The target is a DUF4224 domain-containing protein from Comamonadaceae. Its site combines helical surfaces with neighbouring loops, and the binder is a 124-residue nanobody.

Target sequence: MDITLSAAELFAITGYQRPGDQLAELHLQGFHRARRSRVTGQVILERAHYDAICAGARSVNVPRLRPSLRAVA

Starting nanobody: EVQLVESGGGLVQPGGSLRLSCAASGFRNFRGLQIGWVRRAPGKGEELVARLVILADWTSYADSVKGRFTISADISKNTAYLQMNSLRVEDTAVYYCARVYYDWSSGLYGIPYWGQGTLVTVSS

Here is the predicted structure of the unmutated complex.
């Protein structure tokens, strides 16, 4: 197990190959420590962080928007 | 545009079973999602009863439903499910399929997107 996720793993999670799109999707999914390498421009996501997000929490912080009130667009 | 559409709700007697379905559409990468089932009983707040990290096959459940409810997904159909067994009157609620994220800094879940909901009524 590598310390950071592989390119294949990042593609499986995000569905994107371009680093900017990958990062945006990862942030939307709660992977707030995901970042781009200043050297290669590729996304870095630590496996320990990925595992912590997968494990999750016991409580819910639910947005106030109701399903029937959420606008599409 | 993304959509989550729930189905399978209805009236059932205590001790009965129901399977809820959540058809997802418009998502670029369904298998990479975190999906949850949230319920809202009359006069009560929202409760995240089940969560699945699809790609990792990682599940977690609220204590109130553990051992009775099972969340799953069929990636080929872009569909998530909630199998509800041994239903109780207190399980009566509107059940929503939701995209979930975990905010590690706060330790809480966010629900950025919800379906329309499906009503489950458990009564004799």
């Amino acid at each position: 197990m590598d310390i950071t996720l592989s390119a294949a793993e990042l593609f499986a999670i995000t569905g994107y190959q371009r680093p900017g799109d990958q990062l945006a999707e990862l942030h939307l999914q709660g992977f707030h420590r995901a970042r781009r390498s200043r050297v290669t421009g590729q996304v870095i996501l630590e496996r320990a962080h990925y595992d912590a997000i997968c494990a999750g929490a016991r409580s819910v912080n639910v947005p106030r928007l109701r399903p029937s009130l959420r606008a599409v667009a | 545009e993304v959509q989550l559409v729930e189905s399978g709700g209805g009236l059932v007697q205590p001790g009965g079973s129901l399977r809820l379905s959540c058809a997802a559409s418009g998502f670029r990468n369904f298998r990479g999602l975190q999906i949850g089932w949230v319920r809202r009983a009359p006069g009560k707040g929202e409760e995240l009863v089940a969560r699945l990290v699809i790609l990792a096959d990682w599940t977690s459940y609220a204590d109130s439903v553990k051992g009775r409810f099972t969340i799953s997904a069929d990636i080929s159909k872009n569909t998530a499910y909630l199998q509800m067994n041994s239903l109780r009157v207190e399980d009566t609620a509107v059940y929503y399929c939701a995209r979930v994220y975990y905010d590690w800094s706060s330790g809480l879940y966010g629900i950025p997107y919800w379906g329309q909901g499906t009503l489950v009524t458990v009564s004799s």

Numbering runs sequentially along each chain, without an antibody scheme. Of the nanobody's three binding loops, CDR1 initially lies against target Ala12 to Tyr16 and Gln29, CDR2 mainly around target Cys54, and CDR3 across a surface that includes target Glu25, His32 and Ala57. Every structure and binding outcome here is a prediction, with no laboratory measurement behind it. Each trial makes one substitution in the incumbent, the best design so far.

Binder Asn29, in CDR1, hydrogen-bonds to the backbone of target Ala12 and Ile13 and rests against Thr14 and Gly15. What is the net effect of Asn29Trp on binding? A large predicted loss, so asparagine stays. The variant cannot be placed reliably on the target. Probably the bulky indole cannot reproduce a small amide's close approach to the backbone.

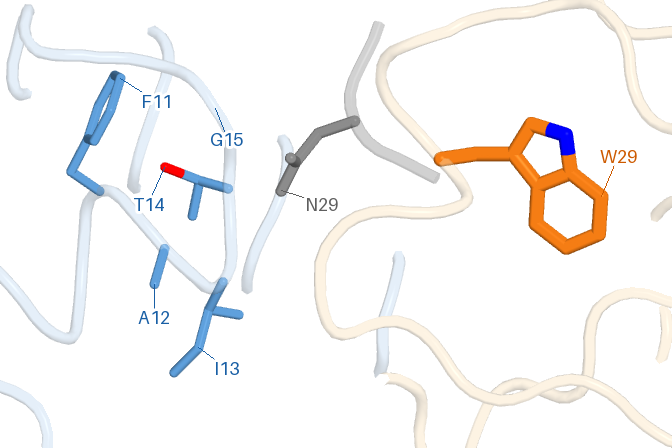
Asn29Trp is shown near target Phe11 to Gly15, with the old side chain gray, the new one orange and target residues blue. Dashes in these pictures mark polar contacts in a single prediction; the text follows the consensus of the predictions, so the two can differ.

In CDR3, binder Tyr109 hydrogen-bonds to the backbone of target Ala57 and touches both Ala57 and Val60. Would Tyr109His be worth keeping? No, predicted binding declines sharply, and no dependable bound arrangement emerges. Histidine is also aromatic and polar, but it is shorter and may fail to span the same gap.

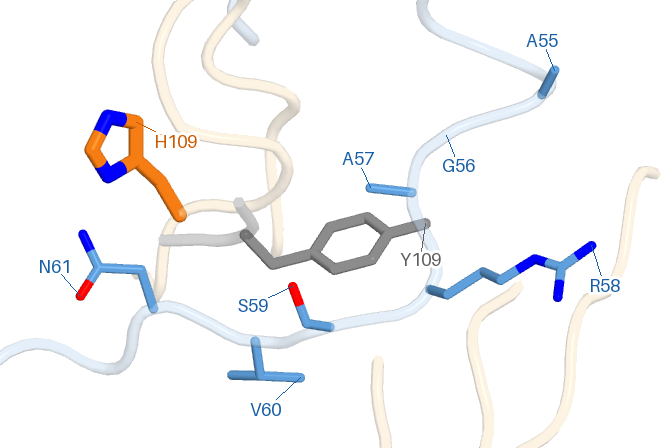
Tyr109His is shown beside target Ala55 to Asn61.

Binder Gln34, in CDR1, makes a hydrogen bond to the backbone of target Gln29. Would the Gln34Asn variant outcompete the incumbent? No, it is expected to lose badly, and its position on the target is uncertain. The amide survives on a side chain one methylene shorter, which suggests that reach matters here.

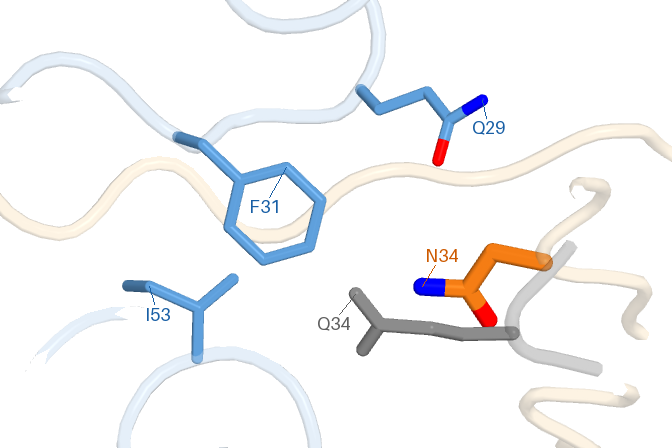
Gln34Asn appears with target Gln29, Phe31 and Ile53.

Binder Gly110, in CDR3, has no consistent contact with the target. Does Gly110Leu reduce the binder's hold? Yes, the modelled hold is greatly reduced, with no trustworthy complex to inspect. Direct contacts do not explain this. Glycine permits backbone angles that other residues resist, so the loop may need it to take its shape.

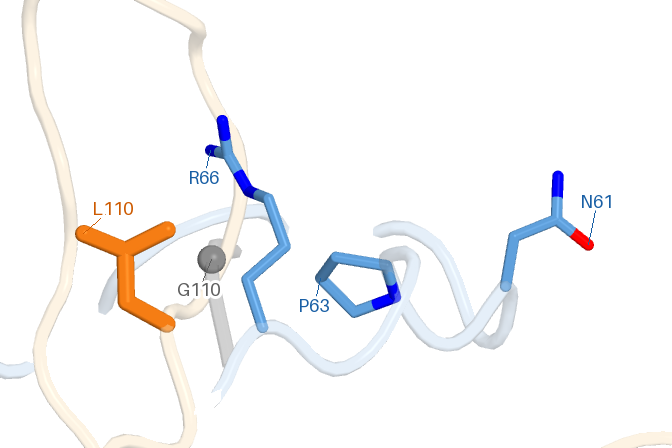
Gly110Leu is drawn with target Asn61, Pro63 and Arg66.

Further along CDR3, binder Pro112 only grazes target Arg70. Is it true that Pro112Leu would leave binding unaffected? No, predicted binding rises, and this variant becomes the incumbent. Leu112 settles against target Leu28, a hydrophobic pairing that plausibly supplies the gain. Other contacts shift too: binder Trp104 meets target Arg58, and binder Asn29 gains a hydrogen bond to target Glu25 while losing its bond to Ala12 and contact with Gly15. The backbone of binder Gly32 also loses its bond to target Gln29.

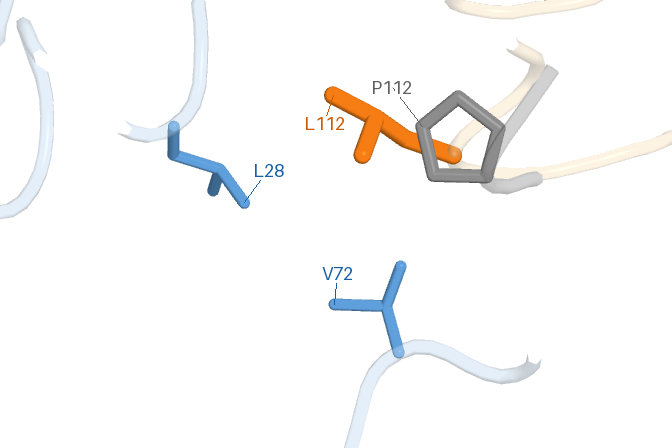
Pro112Leu is shown with target Leu28 and Val72.

Back in CDR1, binder Gln34 still bonds to the backbone of target Gln29. What is the net effect of Gln34Glu? A heavy loss in computed binding, leaving the bound geometry unresolved. Glutamate has glutamine's length, but it carries a negative charge and lacks the amide's hydrogen-bond donor. Together with the asparagine result, this suggests that the position needs both reach and a donor.

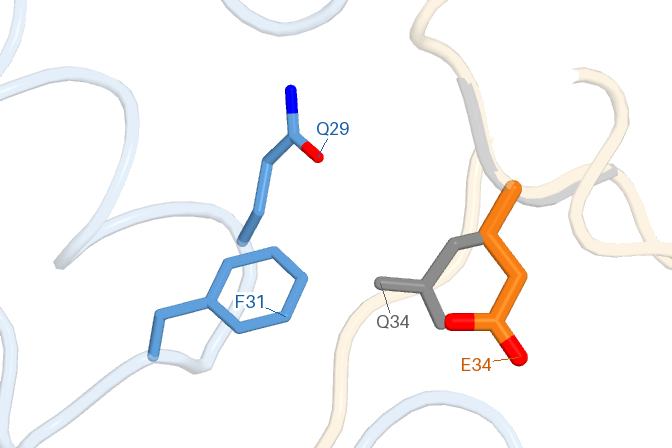
Gln34Glu appears beside target Gln29 and Phe31.

In the incumbent, binder Asp103 of CDR3 lies against target Arg66 and forms a salt bridge with it. If Asp103Gln were adopted, would it be worth keeping? No, predicted binding falls steeply, and the variant finds no convincing placement. A longer, neutral side chain gives up the attraction to arginine, which is a likely cause.

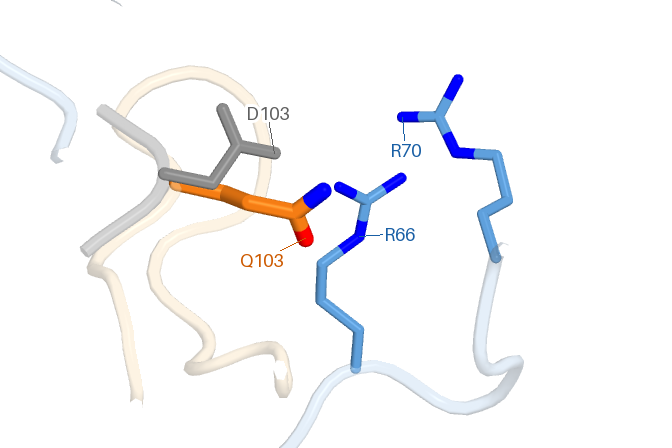
Asp103Gln is drawn with target Arg66 and Arg70.

Binder Gly32, in CDR1, now just brushes target Ala12, Ile13 and Gln29. Would Gly32Glu outcompete the incumbent for the target? No, it is predicted to fall far behind, and its contacts cannot be assigned with confidence. Where glycine sits this near the target's helices, there may be little room for a long, charged side chain.

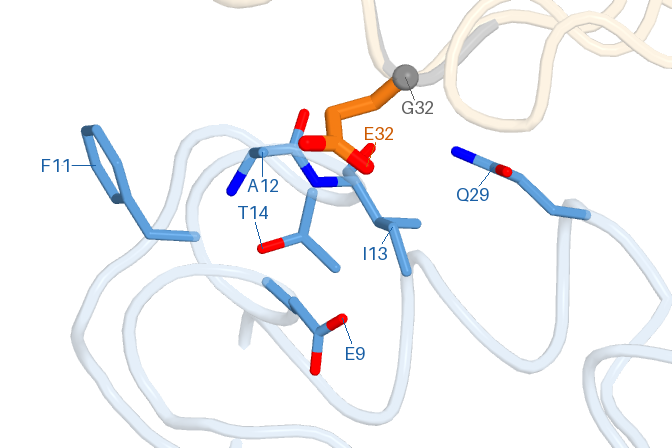
Gly32Glu is shown among target residues including Ala12, Ile13 and Gln29.

Binder Leu112, in CDR3, rests on target Leu28. Does Leu112Met loosen the hold? Yes, the predicted hold is weaker, so leucine stays. Methionine still touches Leu28, while binder Arg51 loses its hydrogen bond to the backbone of target Ile53. Branched leucine may fit this spot better than flexible methionine, though the contacts do not settle the cause.

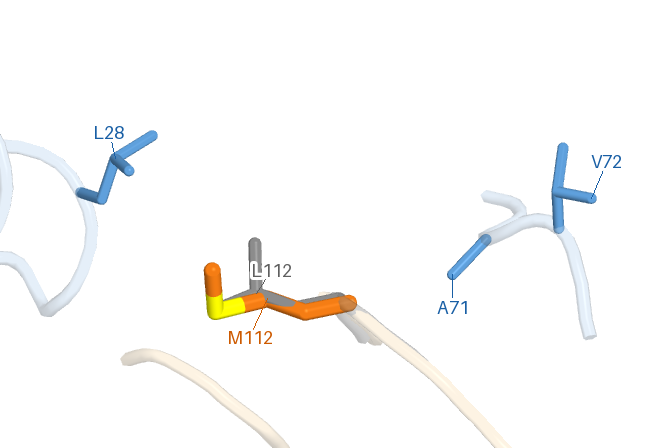
Leu112Met appears with target Leu28, Ala71 and Val72.

In CDR1, binder Asn29 currently touches target Thr14 and hydrogen-bonds to Glu25 and the backbone of Ile13. Is it true that Asn29Lys would make no difference? No, computed binding drops sharply. Lysine lies along target Phe11, Thr14 and Gly15 without either hydrogen bond, and binder Arg51 again loses its bond to target Ile13. No salt bridge to target Glu25 appears, so a compact polar fit seems to matter more than an opposite charge.

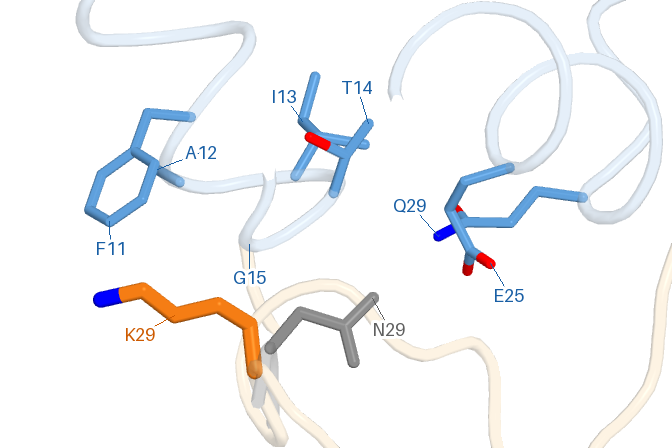
Asn29Lys is drawn with target Phe11 to Gly15, Glu25 and Gln29.

Binder Tyr101, in CDR3, leans on target Gln29 and hydrogen-bonds to Arg66. What does Tyr101Leu do to binding overall? It brings a large predicted loss, with no reliable picture of the complex. Leucine offers neither the flat ring nor the hydroxyl, and either could matter against these polar neighbours.

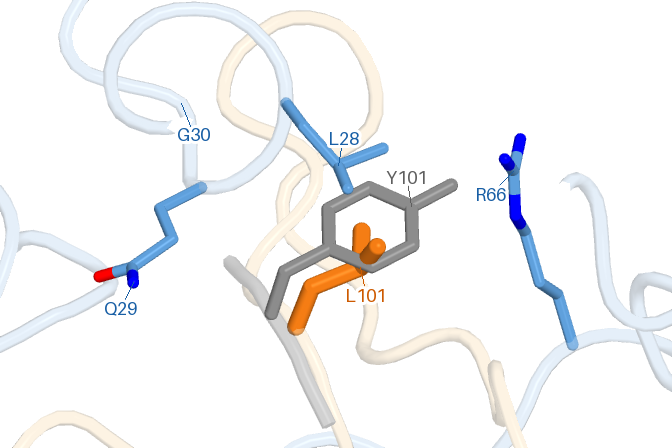
Tyr101Leu is shown with target Leu28, Gln29, Gly30 and Arg66.

In CDR2, binder Val53 sits against target Cys54. Would Val53Ile be worth adopting? No, modelled binding declines severely, and where the variant would sit is unclear. Isoleucine adds only one carbon, so the result suggests a snug space in which even a conservative substitution is too large.

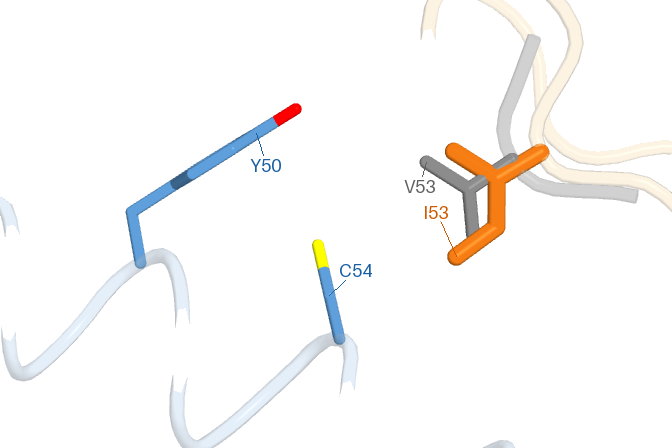
Val53Ile appears beside target Tyr50 and Cys54.

Binder Asp103, in CDR3, has its close contact and salt bridge with target Arg66. Would Asp103Tyr outcompete the incumbent? No, it is expected to lose by a wide margin, and no credible binding arrangement is found. Aromatic rings can stack on arginine, but both neutral replacements fare badly here, pointing to a preference for a short, acidic side chain.

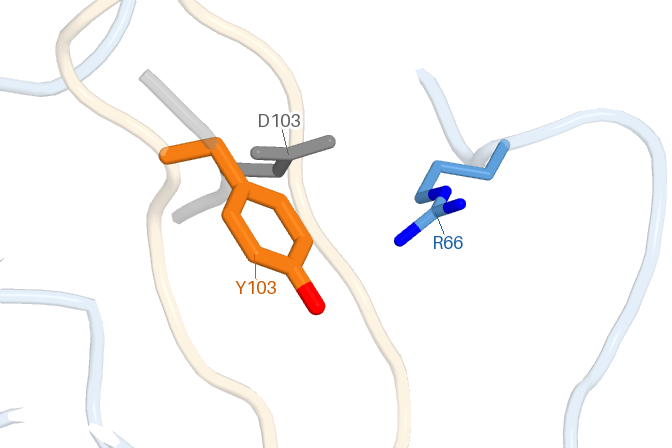
Asp103Tyr is drawn with target Arg66.

Binder Val100, also in CDR3, makes no lasting contact with the target. Does Val100Thr reduce the hold? No, the predicted hold becomes firmer, and the variant takes over as incumbent. Threonine makes no lasting contact either, so the interface offers no direct explanation. It keeps valine's branched shape while swapping a methyl for a hydroxyl, which might help support the loop.

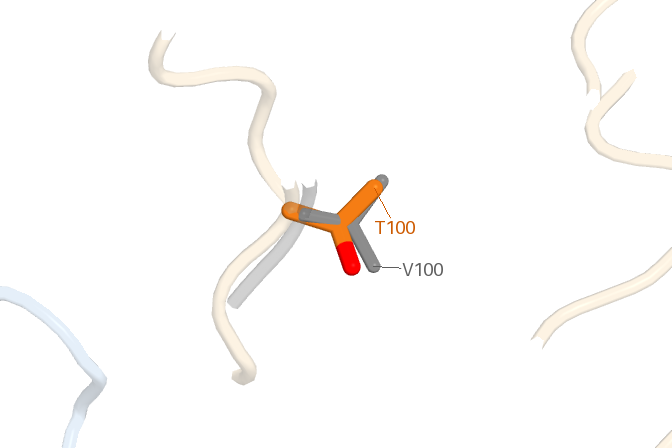
Val100Thr is shown with no target residue near enough to draw.

The backbone of binder Ser105, in CDR3, hydrogen-bonds to target Arg58. Is it true that Ser105Leu would leave binding unaffected? Yes, predicted binding is essentially unchanged, and the incumbent keeps serine. Leucine makes the same bond, and because that bond uses the binder's main chain, the side chain probably matters little.

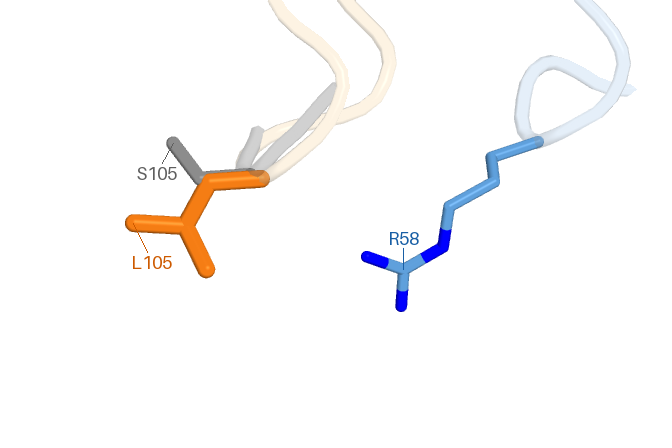
Ser105Leu appears beside target Arg58.

Binder Asn29, in CDR1, still touches target Thr14 and bonds to Glu25 and the Ile13 backbone. What is the net effect of Asn29Tyr? A large loss in predicted binding. Tyrosine meets target Phe11, Ala12 and Gly15 but makes neither hydrogen bond, and binder Ala56 loses contact with target Tyr50. As with tryptophan and lysine, added bulk seems a poor exchange for a well-placed small amide.

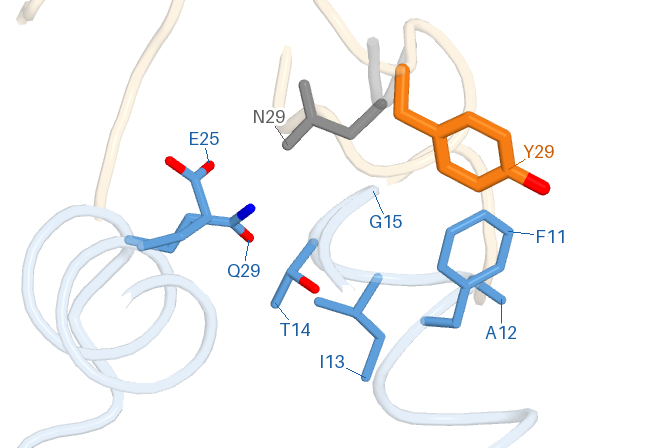
Asn29Tyr is drawn with target Phe11 to Gly15, Glu25 and Gln29.

In CDR2, binder Trp58 lies against target Cys54 and Ala55 and hydrogen-bonds to the Cys54 backbone. If Trp58Val were adopted, would it be worth keeping? Yes, predicted binding improves, making this the new incumbent. Valine only skims those two residues, while binder Ala56 loses contact with target Tyr50 and binder Trp104 with target Ala57. These losses do not explain a gain. Perhaps removing the large ring lets the surrounding interface settle more comfortably.

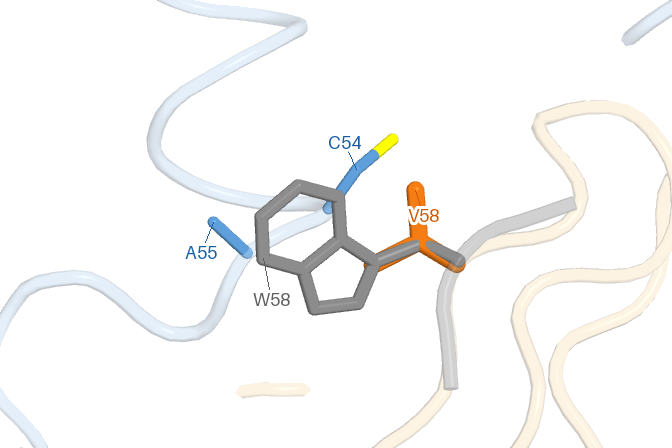
Trp58Val is shown with target Cys54 and Ala55.

The best design overall carries Pro112Leu, Val100Thr and Trp58Val. It is predicted to bind far better than the starting nanobody, and its interface is modelled with confidence.

Final nanobody: EVQLVESGGGLVQPGGSLRLSCAASGFRNFRGLQIGWVRRAPGKGEELVARLVILADVTSYADSVKGRFTISADISKNTAYLQMNSLRVEDTAVYYCARTYYDWSSGLYGILYWGQGTLVTVSS

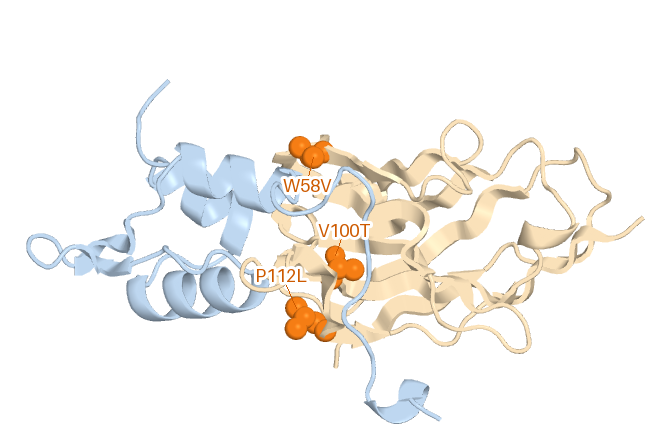
The whole final complex is shown with the target pale blue, the binder pale orange and the side chains that differ from the start as orange spheres.

What, then, does this target want from a binder? In CDR1, the predictions favor amides sized to meet the target's backbone: binder Asn29 at target Ala12 and Ile13, and binder Gln34 at target Gln29, with glycine at binder position 32. In CDR2 they favor modest hydrophobic side chains near target Cys54, with valine preferred over isoleucine at position 53 and over tryptophan at 58.

In CDR3 they favor leucine at 112 against target Leu28, and tyrosine at 101 and aspartate at 103 beside target Arg66, although the final model shows that aspartate in contact without its earlier salt bridge. Binder Tyr109 is preferred to histidine, and it ends up against target Pro63, pairing backbone to backbone with Arg64 and Arg66. Binder Thr100 and Gly110 are favored without consistent target contacts, possibly through loop shape, while position 105 accepts serine or leucine.

The final model also pairs binder Arg99 with target Glu25 and binder framework residue Glu46 with target Arg70, and it sets binder Tyr102 and Trp104 against target Ile53 and Arg58, though no trial tests those positions. The predictions argue against adding bulk at binder positions 29, 32, 53 or 110, shortening or charging the amide at 34, and removing the acid at 103. Across this site, they favor side chains matched in length and chemistry over ones that simply offer more surface.